# Side-chain changes in a minibinder against a Cro/CI phage regulator

The surface covered by this 74-residue helical minibinder had two main parts. Helices near the target's C-terminus and the long loop before them offered mostly aliphatic and aromatic side chains, while its N-terminal region mixed hydrophobic residues with histidines and glutamates. The target was a Cro/CI phage transcriptional regulator from Lactobacillales.

Target sequence: MGIVDRIKELCEIHHTNFAEVERRVGISNGQIRRWDNASPKLENIEKVADYFGVTVDYLRGKDPEEKLPTDLDKILDNMMSFDGKPMTENDREAIRAYLEGRFSSK

Starting binder sequence: SPEEDAKRNAEVRFVVLAEAIAALSKGEPLPTKKELAKILGMDKKDFKKHLEALIRKSMGNPLAIQILLRVNMQ

Backbone model:
Amino acid sequence: MGIVDRIKELCEIHHTNFAEVERRVGISNGQIRRWDNASPKLENIEKVADYFGVTVDYLRGKDPEEKLPTDLDKILDNMMSFDGKPMTENDREAIRAYLEGRFSSK
Amino acid sequence: SPEEDAKRNAEVRFVVLAEAIAALSKGEPLPTKKELAKILGMDKKDFKKHLEALIRKSMGNPLAIQILLRVNMQ
Repeated sequence: MGIVDRIKELCEIHHTNFAEVERRVGISNGQIRRWDNASPKLENIEKVADYFGVTVDYLRGKDPEEKLPTDLDKILDNMMSFDGKPMTENDREAIRAYLEGRFSSK
Repeated sequence: SPEEDAKRNAEVRFVVLAEAIAALSKGEPLPTKKELAKILGMDKKDFKKHLEALIRKSMGNPLAIQILLRVNMQ
């Protein structure tokens, strides 16, 4: 999946389009659709990444897996909730109990 | 109703987070939209709408965005 397709999907999720993104971040109209076949400046990729709240590496198709924790307790200690609020001790206990129940049944 | 939608969004958020954590801790692929929809007892189209809402709310959380976008691609 190329950079243009990734930006297109983000536009669909956020109910926007390339032209609006280009206006909002201050890059020339029609530029994004050429990015699979042109070498865009890193600065311009950064502007689009910042607009959507993603990394440049995500837009470039790099695998984000490299630094994801694999230990349950470490994952819980380092995760925030998906809505941006800090994870509470109650949230941690609820998740742990859910997962223990899931994996304890035959 | 707004109260039912809020409860459903919270339920989706919890299950997606918990199942993603389980997959990551075991070194397994993240669950698919079909698998998560089945766990939640909703059709895939309704689940996708809730997942997209979570992605919009997760702006500024790099780990959450990585996980949610990966699930959305599957």

Binding was never measured, and all structures and outcomes described here came from computational prediction. Each step was made on the best design so far and compared with it.

## 1. I67->V/L68->N

Predicted binding was reduced by I67->V/L68->N, and the starting design was retained. In binder helix 4, I67 had rested against target M79 and F82, and L68 against F82. The variant could not be placed reliably on the target, so its contacts were unknown. Loss of hydrophobic surface was a plausible cause, but neither change was tested alone.

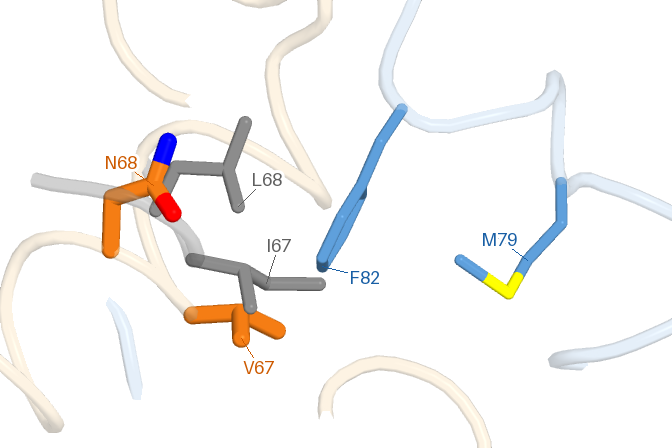
I67->V/L68->N beside target M79 and F82, with old side chains in gray, new ones in orange and target residues in blue. These views use one predicted model apiece and draw its polar contacts as dashes; the description keeps to bonds found in a majority of the models.

## 2. R13->F/M59->K

The R13->F/M59->K variant outperformed the start in silico, and both changes were carried forward. In binder helix 1, R13 had touched target F82 and formed a salt bridge with D83, whereas the phenylalanine lay against S81 and F82. In helix 3, binder position 59 exchanged contact with target H14 and F52 for a hydrogen bond to the backbone of Y51. Either the aromatic contact or the hydrogen bond could have been responsible.

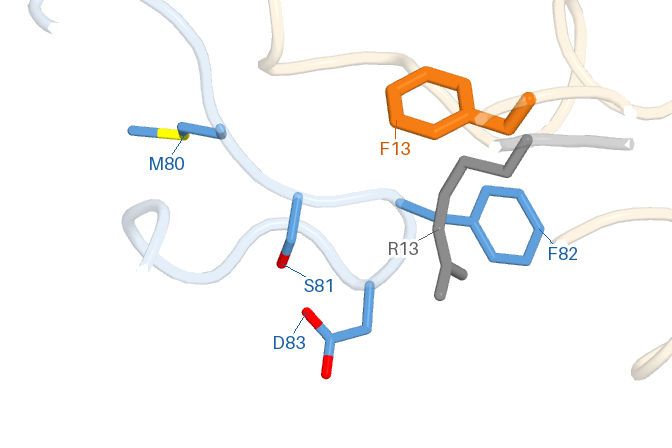
R13->F with target M80, S81, F82 and D83.

## 3. N61->T

Computed binding went down with N61->T, which was discarded. In the binder loop between helices 3 and 4, N61 had touched target M80 and hydrogen-bonded to its backbone. Threonine kept the contact without the bond, perhaps because its hydroxyl could not reach as far as the amide. Nearby, binder L63 lost contact with target I75 and N78.

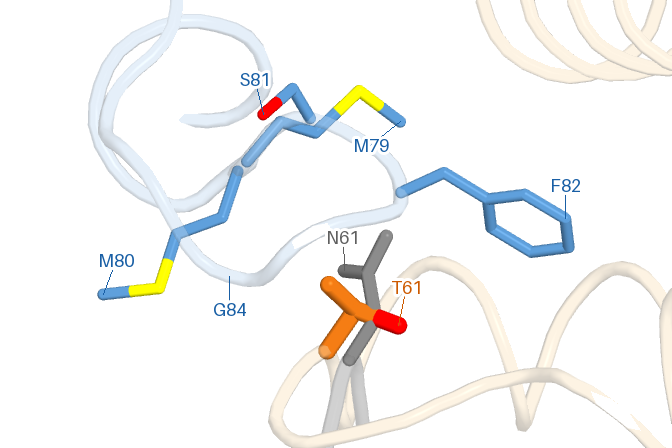
N61->T beside target M79, M80, S81 and F82.

## 4. M73->Q

M73->Q left predicted binding essentially unchanged and was not kept. M73, in binder helix 4, had only grazed target R6 and Y58, while glutamine formed hydrogen bonds with E9 and Y58. Such bonds replace bonds to water, which may explain why they brought no clear benefit.

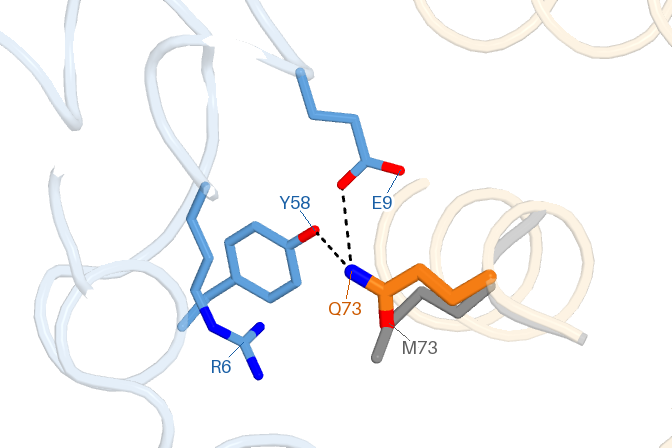
M73->Q with target R6, E9 and Y58.

## 5. L54->A

The L54->A variant scored about level with the best design so far, so leucine stayed. Both side chains reached target F82 from binder helix 3. Elsewhere, binder K57 gained a backbone-to-backbone hydrogen bond with target D83, and binder F14 traded target A94 and Y98 for M87. These and other shifts may have offset one another.

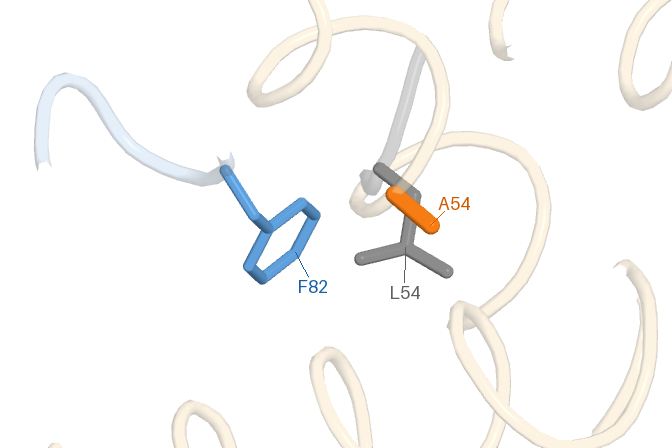
L54->A next to target F82.

## 6. E52->Y

Predicted affinity increased with E52->Y, and the change was adopted. In binder helix 3, glutamate had contacted target I13, while tyrosine covered both E12 and I13. The ring probably offered a broader surface to this target helix, and removing a negative charge near its glutamates may also have helped.

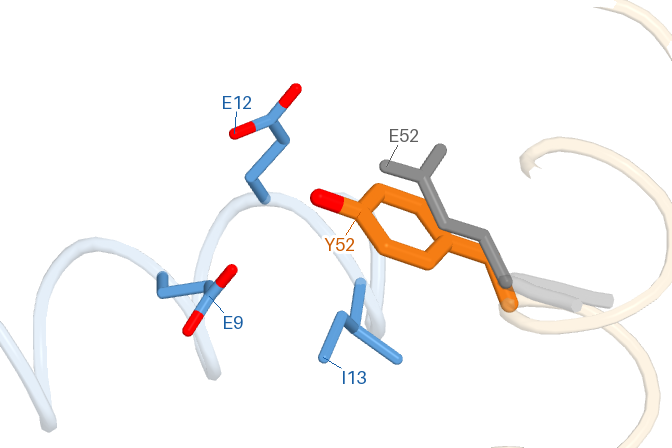
E52->Y with target E9, E12 and I13.

## 7. L54->M

Computed binding held steady after L54->M, which was set aside. Methionine met target F82 as leucine had. Binder L24 gained contact with target I75 and binder I67 lost contact with target L68, but the more flexible side chain apparently offered no net advantage.

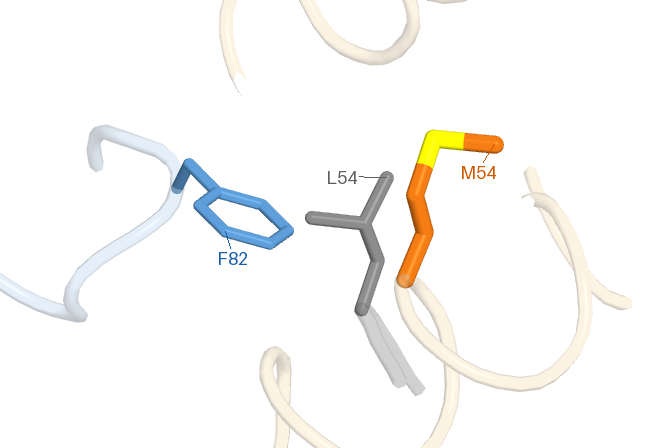
L54->M beside target F82.

## 8. A18->K

The A18->K variant underperformed in silico and was dropped. A18, in binder helix 1, had nestled against target Y98 and L99, whereas lysine touched only Y98. Binder F14 also lost target Y98, and binder F13 lost target S81. A long, charged side chain probably fitted poorly on this hydrophobic helix face and disturbed its neighbours.

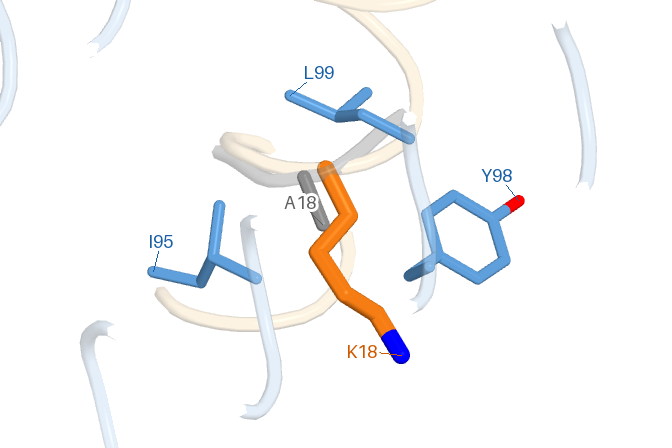
A18->K with target I95, Y98 and L99.

## 9. L17->V/R70->N

With L17->V/R70->N, predicted binding was about the same, and neither change was retained. Binder L17, in helix 1, had leaned on target M79 and I95, and binder R70, in helix 4, on target L68. The shorter replacements only brushed those residues. The contacts did not explain why this looser fit was tolerated.

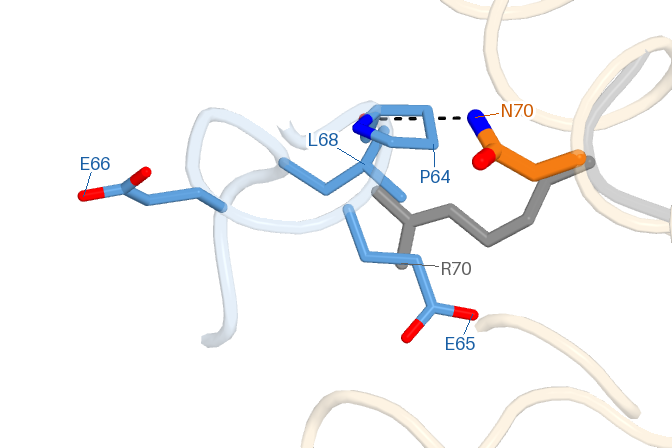
R70->N near target P64, E65, E66 and L68.

## 10. L17->I/N72->S

Predicted affinity decreased after L17->I/N72->S, so the pair was rejected. Isoleucine at binder position 17 kept target M79 but lost I95. Serine in binder helix 4 preserved the hydrogen bond that N72 had made with target E9. Farther away, binder R56 and K57 lost contact with target H14 and F82, respectively. This step alone could not assign the decline to either change.

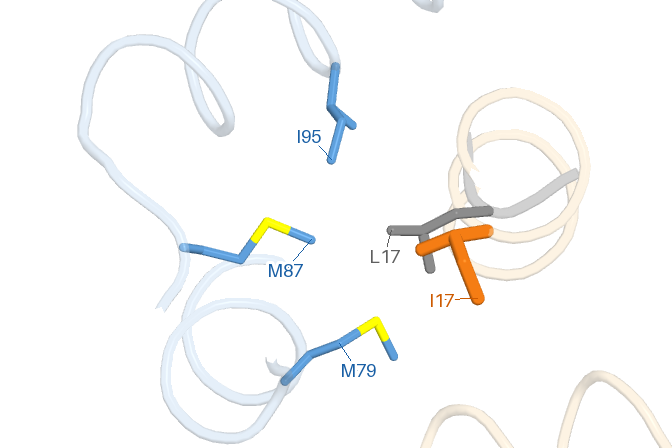
L17->I with target M79, M87 and I95.

## 11. L54->V

The L54->V variant scored above the best design so far and replaced it. Valine still touched target F82, but now binder A10 also met that residue and binder K57 hydrogen-bonded to its backbone. Binder V15 gained target Y98, while binder L17 lost target I95. Since alanine and methionine had both been neutral, size alone was an unlikely explanation. Valine's compact, branched shape may have let the surrounding residues settle around target F82.

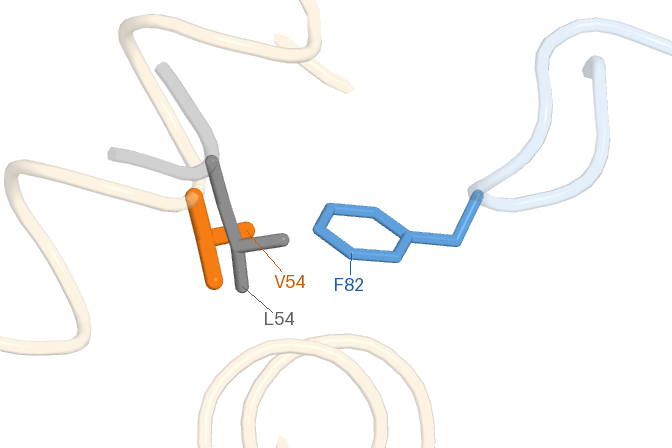
L54->V alongside target F82.

## 12. F14->A

F14->A reduced predicted binding and was not carried forward. From binder helix 1, the phenylalanine ring had spanned target A94, I95 and Y98, while alanine scarcely reached I95. Binder K57 exchanged its hydrogen bond to the target F82 backbone for a salt bridge with D83, which apparently could not make up for the missing ring.

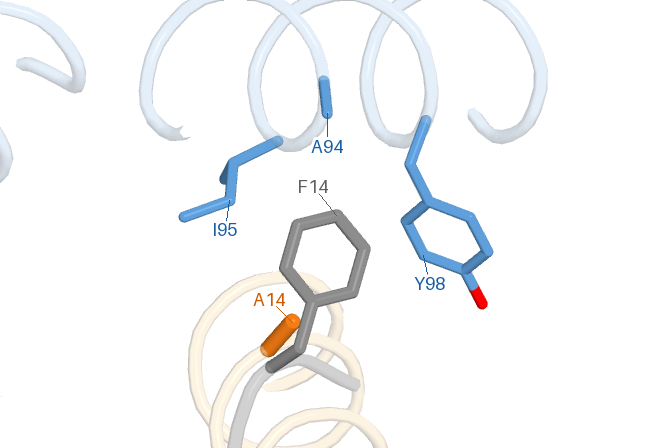
F14->A with target A94, I95 and Y98.

## 13. L17->I

Computed binding went up with L17->I alone, and the change was kept. Isoleucine contacted target M79 as leucine had, while binder I21 gained target L76 and binder V15 lost target Y98. The different branching may have adjusted how helix 1 sat on the target. The decline in step 10 could therefore have come from N72->S, or from making L17->I before binder V54 was present, when leucine still had a contact with target I95 to lose.

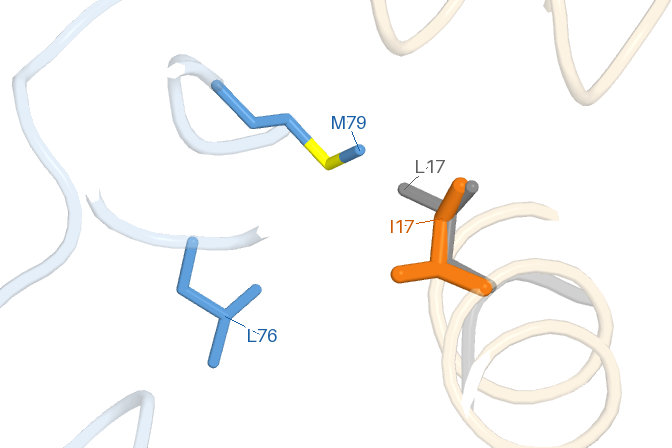
L17->I beside target L76 and M79.

## 14. F13->V

Predicted affinity decreased sharply with F13->V, so phenylalanine remained. Its ring had covered target S81 and F82, but valine reached only F82. Binder N9 and V54 also lost target F82, and binder I21 lost target L76. The large ring therefore seemed to support a whole cluster of contacts around the target loop.

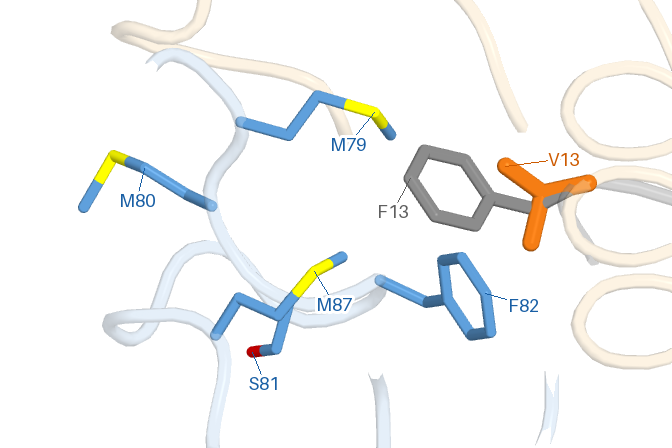
F13->V with target M79, M80, S81, F82 and M87.

## 15. L24->I

The L24->I variant scored below the best design so far and was discarded. L24, in binder helix 1, had touched target loop residues L68 and T70, whereas isoleucine kept only T70. Binder L63 also lost target P69. The two side chains are equal in size, so branching closer to the backbone probably matched this loop less well.

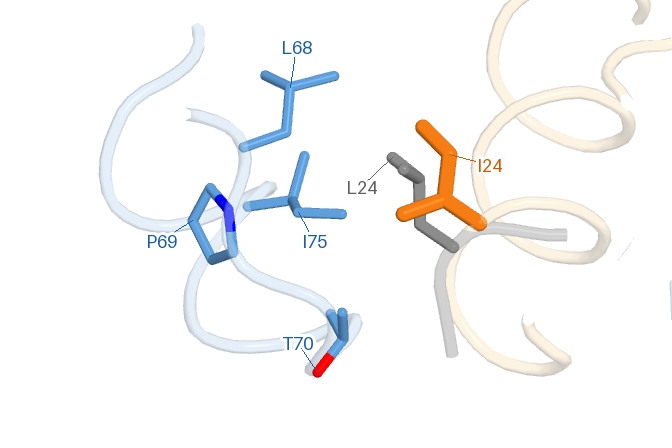
L24->I near target L68, P69, T70 and I75.

## 16. F14->D

Computed binding went down steeply after F14->D, which was rejected. Aspartate made no consistent contact with the target, leaving the patch at A94, I95 and Y98 without its aromatic partner. Together with the alanine result, this suggested that the site needed hydrophobic bulk. A carboxylate, which is costly to remove from water, probably added a further penalty.

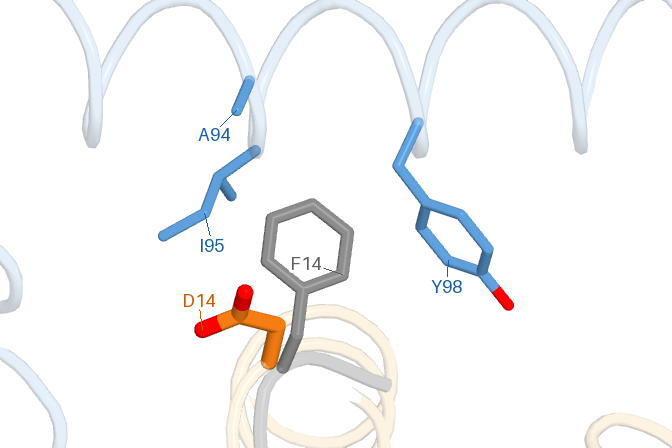
F14->D with target A94, I95 and Y98.

## 17. R56->L

With R56->L the binder underperformed in silico, and arginine was retained. From binder helix 3, R56 had stretched along target I13, H14 and H15, hydrogen-bonding to H15 and to the backbone of I13. Leucine touched only H14. It could make neither bond and probably lacked the reach to cover the end of this target helix.

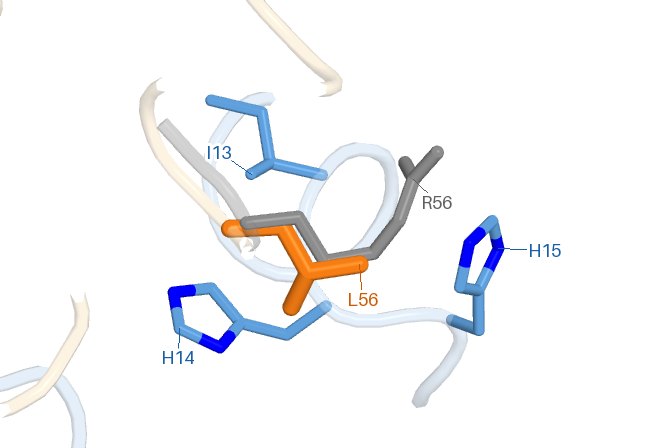
R56->L beside target I13, H14 and H15.

## 18. I65->Y

Predicted binding was improved by I65->Y, and the change was adopted. In binder helix 4, isoleucine had made only glancing contact with target F52, G53 and V54. Tyrosine lay against target H14 and G53 and hydrogen-bonded to H14 and the backbone of F52. Binder K59 also gained contact with target H14 and F52. The ring seemed to fill unused space while bringing its hydroxyl to polar partners.

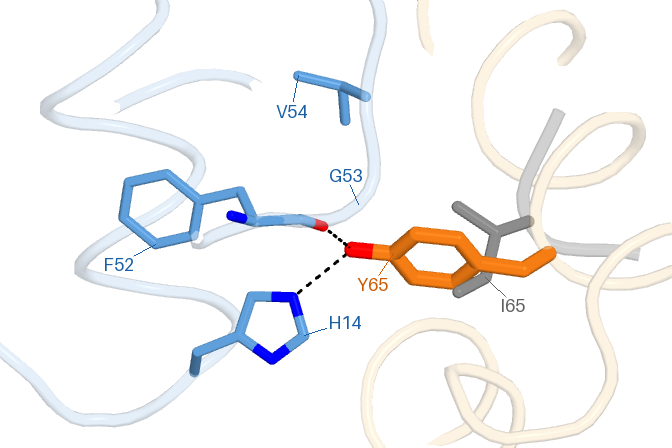
I65->Y with target H14, F52, G53 and V54.

## What the target wanted from a binder

The best design overall carried R13->F/L17->I/E52->Y/L54->V/M59->K/I65->Y. It scored far above the start in silico, and its interface was predicted with confidence.

Final binder sequence: SPEEDAKRNAEVFFVVIAEAIAALSKGEPLPTKKELAKILGMDKKDFKKHLYAVIRKSKGNPLAYQILLRVNMQ

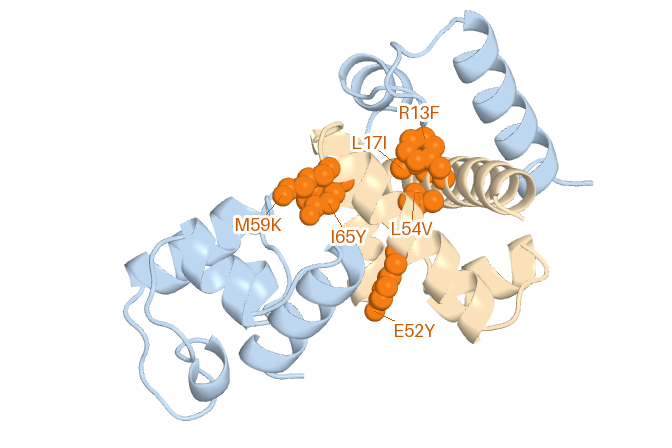
The whole final complex, with the target in pale blue, the binder in pale orange and the side chains that differ from the start as orange spheres.

Around target M79 and F82, the predictions favored closely fitted hydrophobic side chains: phenylalanine at binder position 13, isoleucine at 17 and valine at 54. Against the target helix bearing I95 and Y98, they favored an aromatic ring at binder position 14 and a small residue at 18. Shape mattered as well as size, since isoleucine was preferred at 17 once binder V54 was present, but leucine at 24.

On the more polar surface around target I13, H14 and F52, the predictions favored side chains that combined broad contact with hydrogen bonding: tyrosine at binder positions 52 and 65, and arginine at 56. Binder K59 fitted this pattern, although it was never tested alone. In the binder loop, they preferred asparagine at 61, which reached the backbone of target M80.

The predictions argued against shrinking binder F13 or F14, placing charge at 14 or 18, giving up the hydrogen bonds at 56 or 61, and removing hydrophobic surface from 67 and 68 together. Extra hydrogen bonds alone, as at binder position 73, did not raise predicted affinity.